# Mutations in an antibody Fv modelled against an Hfx-Cass5 domain protein

The target was the integron cassette protein Hfx-Cass5 domain-containing protein of Saccharospirillum sp. MSK14-1.

Target sequence: MIVEEISKIEILENGEMYLVLSSGGKEEYHNIYREAAEVYWDRERKAFKAPTPRKWSHVDWYKHIVSVAASGLRLSLQVSDNTIWVNVPEPTKSEILGLIK

Starting heavy chain (HC) and light chain (LC), each numbered sequentially: VH: EVQLVESGAEVKKPGASVKVSCKASGYIFLPYYMHWVRQAPGQRLEWMGWIDIEDDETKYSQKFQDRVTITRDTSASTAYMELSSLRSEDTAIYYCARSPRKRDEETNEIYPGPLDYWGQGTLVTVSS VL: QSALTQPASVSGSPGQSITISCTGTSSDIGDGNYVSWFQQHPGKAPKLMLYDDDYRPSGVSSRFSGSKSGNTASLTISGLQAEDEADYYCSSITSSQKVVFGGGTKLTVL

Computed backbone of the complex, before any changes:
Amino acid sequence: MIVEEISKIEILENGEMYLVLSSGGKEEYHNIYREAAEVYWDRERKAFKAPTPRKWSHVDWYKHIVSVAASGLRLSLQVSDNTIWVNVPEPTKSEILGLIK
Amino acid sequence: EVQLVESGAEVKKPGASVKVSCKASGYIFLPYYMHWVRQAPGQRLEWMGWIDIEDDETKYSQKFQDRVTITRDTSASTAYMELSSLRSEDTAIYYCARSPRKRDEETNEIYPGPLDYWGQGTLVTVSS
Amino acid sequence: QSALTQPASVSGSPGQSITISCTGTSSDIGDGNYVSWFQQHPGKAPKLMLYDDDYRPSGVSSRFSGSKSGNTASLTISGLQAEDEADYYCSSITSSQKVVFGGGTKLTVL
Repeated sequence: MIVEEISKIEILENGEMYLVLSSGGKEEYHNIYREAAEVYWDRERKAFKAPTPRKWSHVDWYKHIVSVAASGLRLSLQVSDNTIWVNVPEPTKSEILGLIK
Repeated sequence: EVQLVESGAEVKKPGASVKVSCKASGYIFLPYYMHWVRQAPGQRLEWMGWIDIEDDETKYSQKFQDRVTITRDTSASTAYMELSSLRSEDTAIYYCARSPRKRDEETNEIYPGPLDYWGQGTLVTVSS
Repeated sequence: QSALTQPASVSGSPGQSITISCTGTSSDIGDGNYVSWFQQHPGKAPKLMLYDDDYRPSGVSSRFSGSKSGNTASLTISGLQAEDEADYYCSSITSSQKVVFGGGTKLTVL
């Protein structure tokens, strides 16, 4: 599995969430759309993107992105001390950090 | 690791019903369809139907629509298939298989993706 | 329920390439419908080998490739190996978002 550091987690005003990769990613990451349920690679933002939540929380979408990146692209997406959090409510950030052992 | 674990083998009499469970683990359950596919001994795969786990919508094969019911329990990460009015020709291995819930970027249409992971299969035997 | 048409059997020798066809109608293959291919060894569940006509999931050998033209999809296995001996099924998502399978093809490696 290839390790990819997340440089930024951002929730836009419309509720979409972006996990930006420090590396800038690779062209093949766009193939995540084939195996992922509603997760896409944004080439301009260098990020995996989840839609505005409906019945799921942003935490659920974070878990889902990490899971499909691992199973579909063989990527280990990792939050680090360098990760920047933009417009992420503190309870959501705390819950995501709690998932990281 | 993605796993789909089905309930154990069943022996039934004609006219009875059977309910097979499929417990999912290793992935987030909601954004997927669960399909049920059966295979009689020595025969081809037959698709029975799917359930959209998130919104509880179902679609069934015309062959089975009058006898099959597919349900799910999101809190248990489990899908179920119930087949009623069993006949001897319903003797088969019943598989669950997931597929991702996909959205066409141009039309926004939601549709099932490929059946990427399968359960181990449940043998249902219908004998008089 | 209609079925996609596959040959009942194909055979090849180790190292050969073989192709399995899967033919349907415009409503189940030809109208842009996505085709998947499954390998099934005896007593085992099917395994997804290809989807979206020609895309290999992670962990599937590059010896497996796919193509589609009109109402016919094809699975090609190059460098045939003994472990490739299995049943192969195609499937498609129909225009009504239902699934249809082919009748299956038994591949024998001689």

All structures and binding outcomes here are predictions drawn from modelled interfaces, not measurements.

## HC L30→I and LC Y55→H

The predicted effect of HC L30→I with LC Y55→H was negative. In CDR-H1, L30 had rested against target W56, while Y55 in CDR-L2 had covered target N31 and R34. The variant could not be placed reliably, so neither the altered branching nor the smaller ring could be singled out. The starting design remained the incumbent.

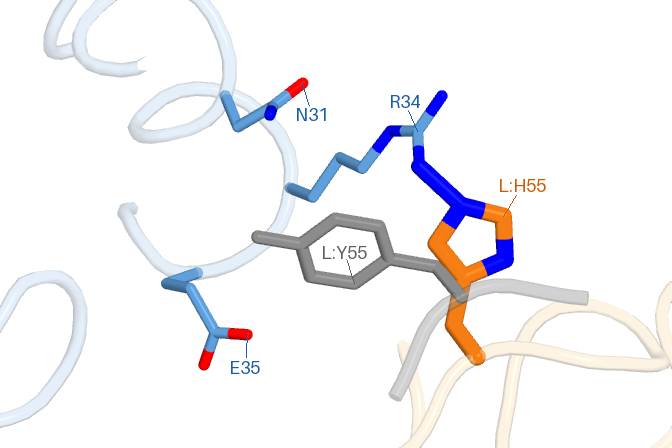
LC Y55→H near target N31, R34 and E35, with the old side chain gray, the new one orange and target residues blue. Throughout, dashed lines are the polar contacts of just the one model drawn; the text follows the consensus of the predictions, so the two can differ.

## HC L30→F and HC E54→D

Combining HC L30→F with HC E54→D gave a large predicted gain. Where leucine had touched only target W56, phenylalanine also reached D60 and W61. In CDR-H2, aspartate kept the salt bridge to target R54 and the backbone hydrogen bond to K55, added a hydrogen bond to W56, and escaped glutamate's proximity to the like-charged target E38. Broader aromatic packing and reduced repulsion may both have contributed, although HC I28 and P31 lost contact with target W56. Both mutations were carried forward.

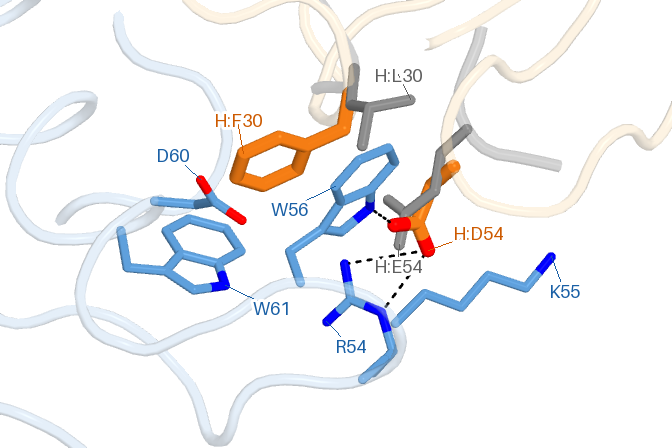
HC L30→F and E54→D with target R54, K55, W56, D60 and W61.

## HC R101→K

With HC R101→K, the modelled interface deteriorated sharply. This CDR-H3 arginine had packed against target E38 and formed a salt bridge with it, despite lying near the positive target R54. Lysine preserved the charge but yielded no dependable binding geometry, suggesting that arginine's reach or flat guanidinium group mattered. Arginine was retained.

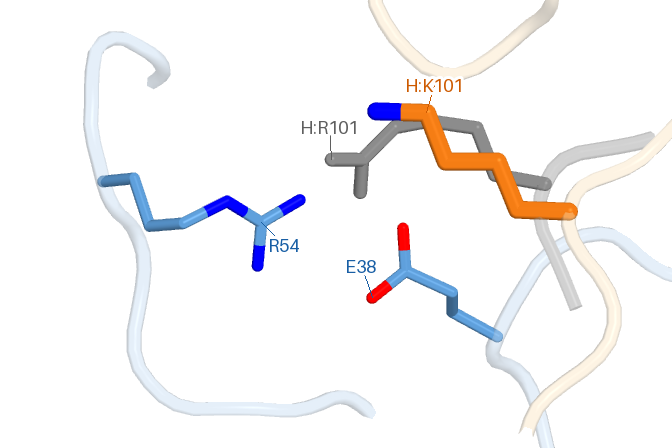
HC R101→K laid onto the incumbent's pose, beside target E38 and R54.

## HC F30→L and HC D55→K

HC F30→L together with HC D55→K was predicted to be severely damaging. The first mutation removed the ring lying against target W56, D60 and W61. The second put a positive charge at a CDR-H2 position that had grazed target K55. Lost packing and new repulsion were both plausible, but the complex was too uncertain to distinguish them, and the incumbent stood.

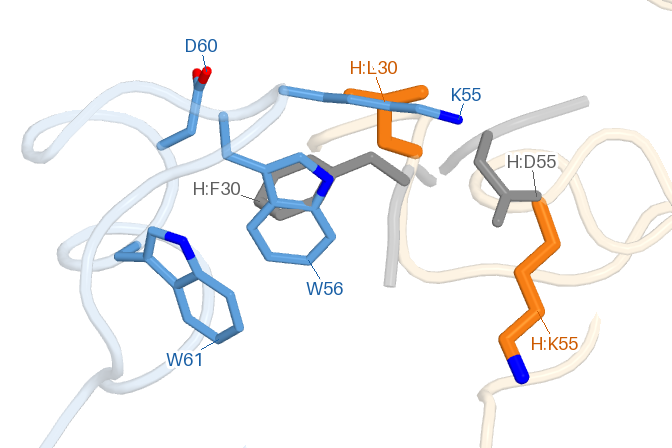
HC F30→L and D55→K with target K55, W56, D60 and W61.

## HC I28→Q and HC P100→H

A large predicted loss followed HC I28→Q with HC P100→H. In CDR-H1, I28 had leaned on target K63 and H64, and in CDR-H3, P100 had met target A37. Glutamine made a nonpolar contact residue polar, while histidine added bulk and released proline's backbone constraint. No trustworthy placement emerged to show which mattered, and both were discarded.

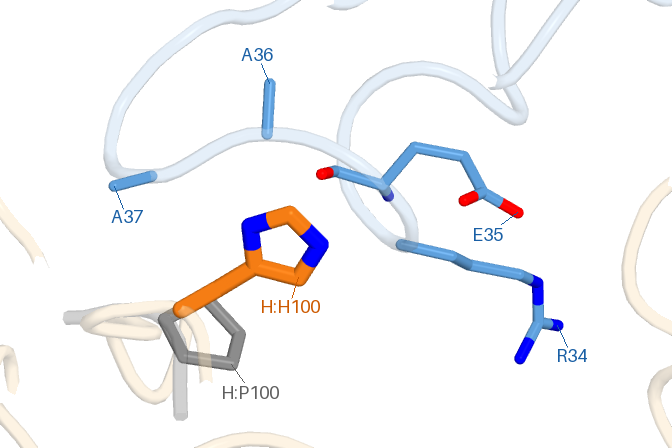
HC P100→H beside target R34, E35, A36 and A37.

## HC F30→Y and HC D54→Y

The design carrying HC F30→Y and HC D54→Y had a strongly negative predicted effect. One tyrosine added a hydroxyl to the ring beside target W56, D60 and W61. The other replaced the small acid paired with target R54 by a bulky neutral group that could form no salt bridge. Their new contacts could not be established, and neither was kept.

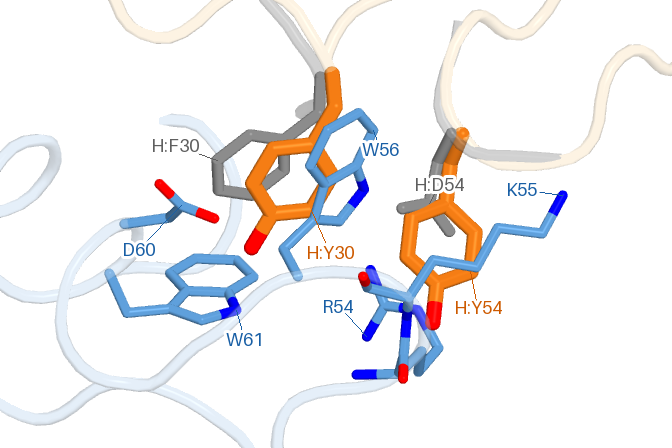
HC F30→Y and D54→Y overlaid on the incumbent's pose, with target R54, K55, W56, D60 and W61.

## HC I28→N

On its own, HC I28→N produced a large predicted loss. Asparagine exchanged isoleucine's packing on target K63 and H64 for contact with W56 and a hydrogen bond to the D60 backbone. Nearby, HC P31 regained target W56, but HC F30 lost target D60 and W61. The new hydrogen bond apparently did not repay the nonpolar packing surrendered, so isoleucine stayed.

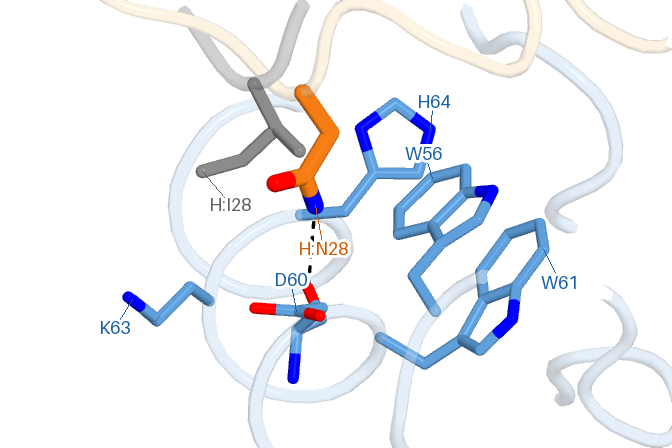
HC I28→N among target W56, D60, W61, K63 and H64.

## HC F30→I and LC Y55→N

The modelled interface deteriorated greatly under HC F30→I with LC Y55→N. Each mutation removed an aromatic ring, one from target W56, D60 and W61 and the other from target R34. Smaller side chains may have covered these surfaces poorly, though no reliable arrangement was found to confirm this. The incumbent was unchanged.

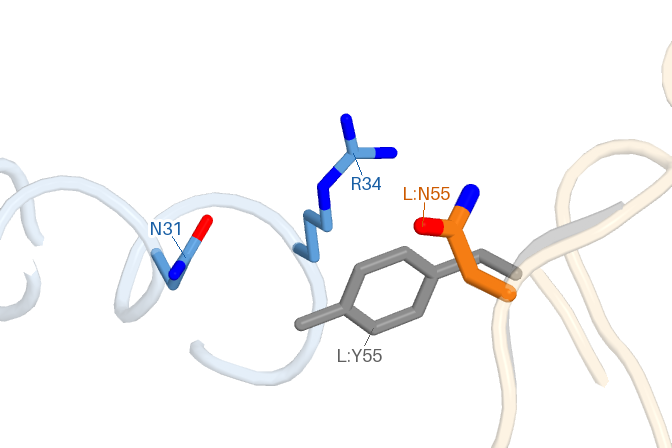
LC Y55→N superimposed on the incumbent's pose, near target N31 and R34.

## HC I28→E and HC F30→L

Pairing HC I28→E with HC F30→L was predicted to be highly damaging. Between them, the old side chains had covered target W56, D60, W61, K63 and H64. Glutamate is costly to bury and might have been repelled by target D60, while leucine offered less surface than phenylalanine. The variant's position was too uncertain to test either idea, and it was set aside.

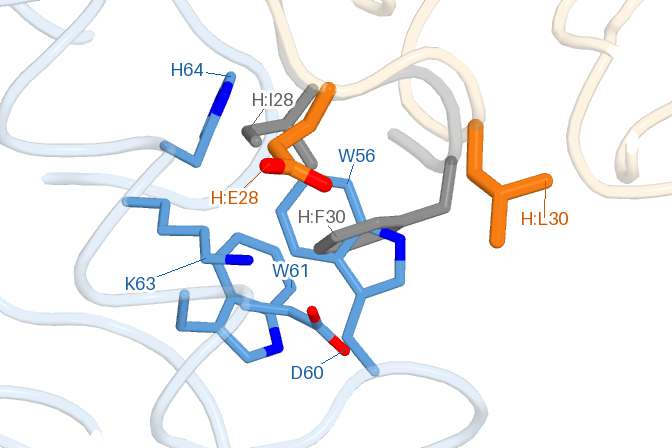
HC I28→E and F30→L with target W56, D60, W61, K63 and H64.

## HC P31→L

With HC P31→L, the modelled interface improved greatly. Proline at this CDR-H1 position had touched target A37 and H64, whereas leucine contacted E38, W56, W61 and H64. Its neighbours changed partners too: HC I28 left target K63 for W56, D60 and W61, while HC F30 gave up the last two. The larger nonpolar side chain probably fitted the target's aromatic patch more fully, and removing proline may have let the loop adjust. This design became the incumbent.

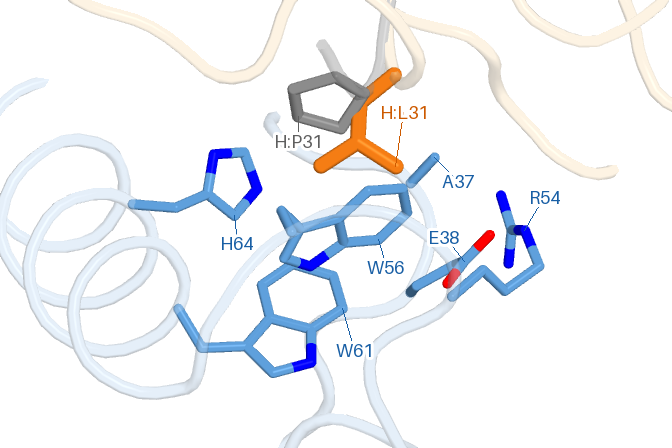
HC P31→L among target A37, E38, R54, W56, W61 and H64.

## HC D54→E

The reversion HC D54→E brought a large predicted loss. Glutamate kept the salt bridge to target R54 and made a backbone hydrogen bond to K55, but again approached target E38. HC R72 also came near the like-charged target K55, HC I28 lost target D60 and W61, and LC S58 lost target S71. One extra methylene thus seemed to disturb both electrostatics and packing, and aspartate was retained.

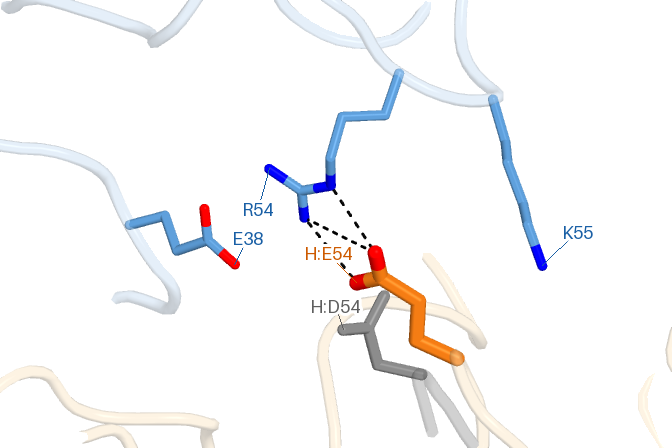
HC D54→E beside target E38, R54 and K55.

## LC P57→L

LC P57→L was predicted to be tolerated, with essentially no change. This CDR-L2 proline had only brushed target R74, and leucine made similarly marginal contact with target E35, while LC S58 lost target S71. The position appeared peripheral, and the mutation was not adopted.

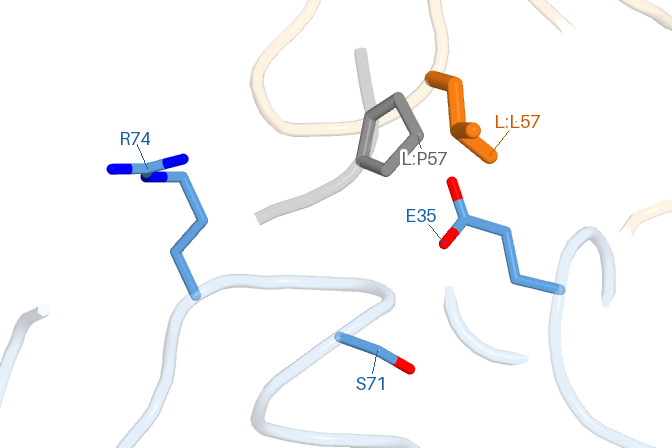
LC P57→L with target E35, S71 and R74.

## HC D54→Q and LC P57→S

For HC D54→Q with LC P57→S, the predicted effect was strongly negative. Glutamine lengthened the side chain and removed the charge that paired with target R54, while serine replaced a proline scarcely touching target R74. The earlier tolerance at LC 57 made the HC mutation the likelier cause, but neither was isolated and no credible complex emerged. The incumbent remained.

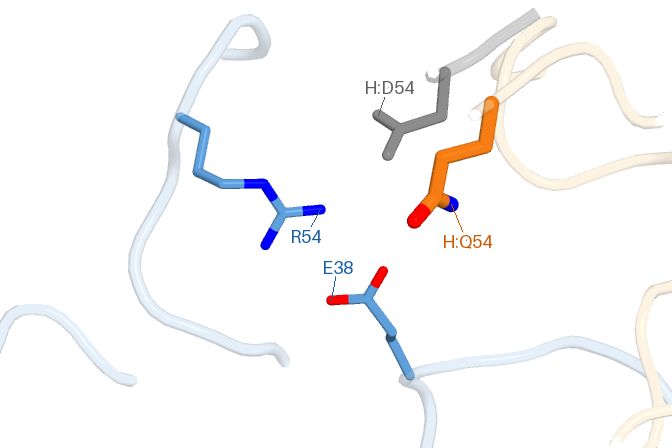
HC D54→Q near target E38 and R54.

## HC D54→E and HC K102→R

HC D54→E combined with HC K102→R gave a predicted loss. Glutamate still paired with target R54, but HC R72 again approached target K55 and HC I28 lost target W61. In CDR-H3, arginine kept lysine's packing on target R34 and added a hydrogen bond to its backbone. The loss was milder than with HC D54→E alone, so arginine may have compensated partly, although lysine had made the same bond in that design. Neither mutation was carried forward.

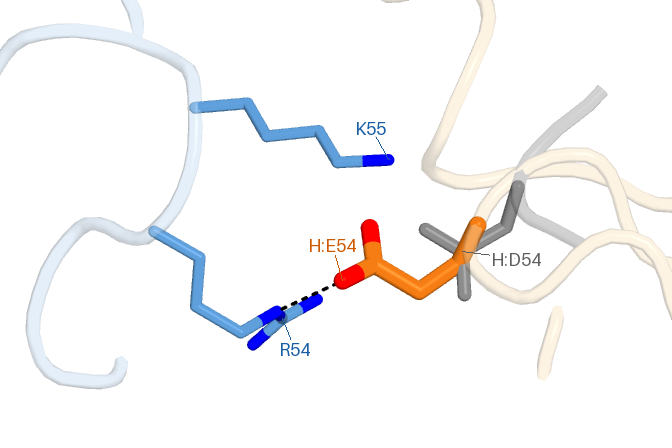
HC D54→E beside target R54 and K55.

## LC Y55→K

LC Y55→K was predicted to be very damaging. Tyrosine had lain against target R34, and lysine replaced that flat surface with a positive charge likely to repel the arginine. The variant's contacts could not be assigned with confidence, and tyrosine was kept.

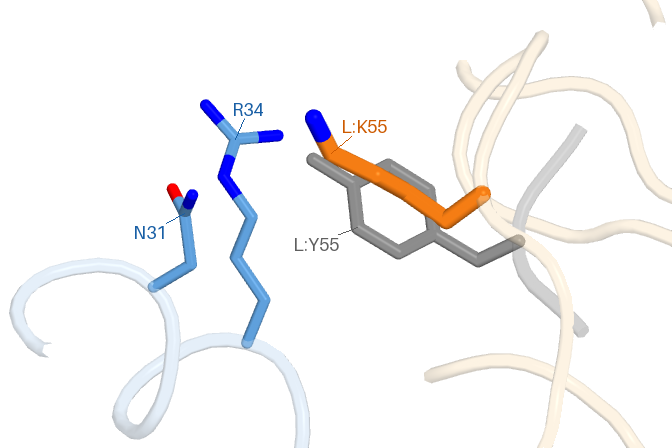
LC Y55→K near target N31 and R34.

## The resulting design and the target's preferences

The best design carried HC L30→F, P31→L and E54→D. It represented a large predicted gain over the start, and its interface was modelled with confidence.

Final sequence: VH: EVQLVESGAEVKKPGASVKVSCKASGYIFFLYYMHWVRQAPGQRLEWMGWIDIDDDETKYSQKFQDRVTITRDTSASTAYMELSSLRSEDTAIYYCARSPRKRDEETNEIYPGPLDYWGQGTLVTVSS VL: QSALTQPASVSGSPGQSITISCTGTSSDIGDGNYVSWFQQHPGKAPKLMLYDDDYRPSGVSSRFSGSKSGNTASLTISGLQAEDEADYYCSSITSSQKVVFGGGTKLTVL

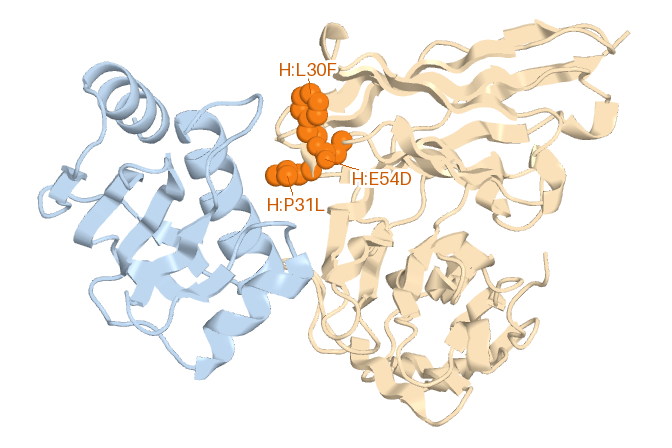
The final complex, with the target pale blue, the binder pale orange and the side chains changed from the start as orange spheres.

The predictions favored nonpolar CDR-H1 side chains over the target's aromatic patch of W56, W61 and H64: isoleucine at HC 28, phenylalanine at HC 30 and leucine at HC 31, flanked by HC Y32. The evidence for phenylalanine was less direct, since that position was never mutated alone. At HC 54, they favored a short acid paired with target R54. They also preferred arginine to lysine at HC 101, although its salt bridge to target E38 was absent from the final model.

A second patch centred on target R34 and E35. There, LC Y51, LC Y55 and HC K102 supplied packing, LC Y51 added a hydrogen bond to E35, and LC D52 formed a salt bridge with R34, though LC Y51 and D52 were never varied. On these predictions, the changes to avoid were polar residues at HC 28, longer or neutral residues at HC 54, and replacement of LC Y55, particularly by a positive charge facing target R34.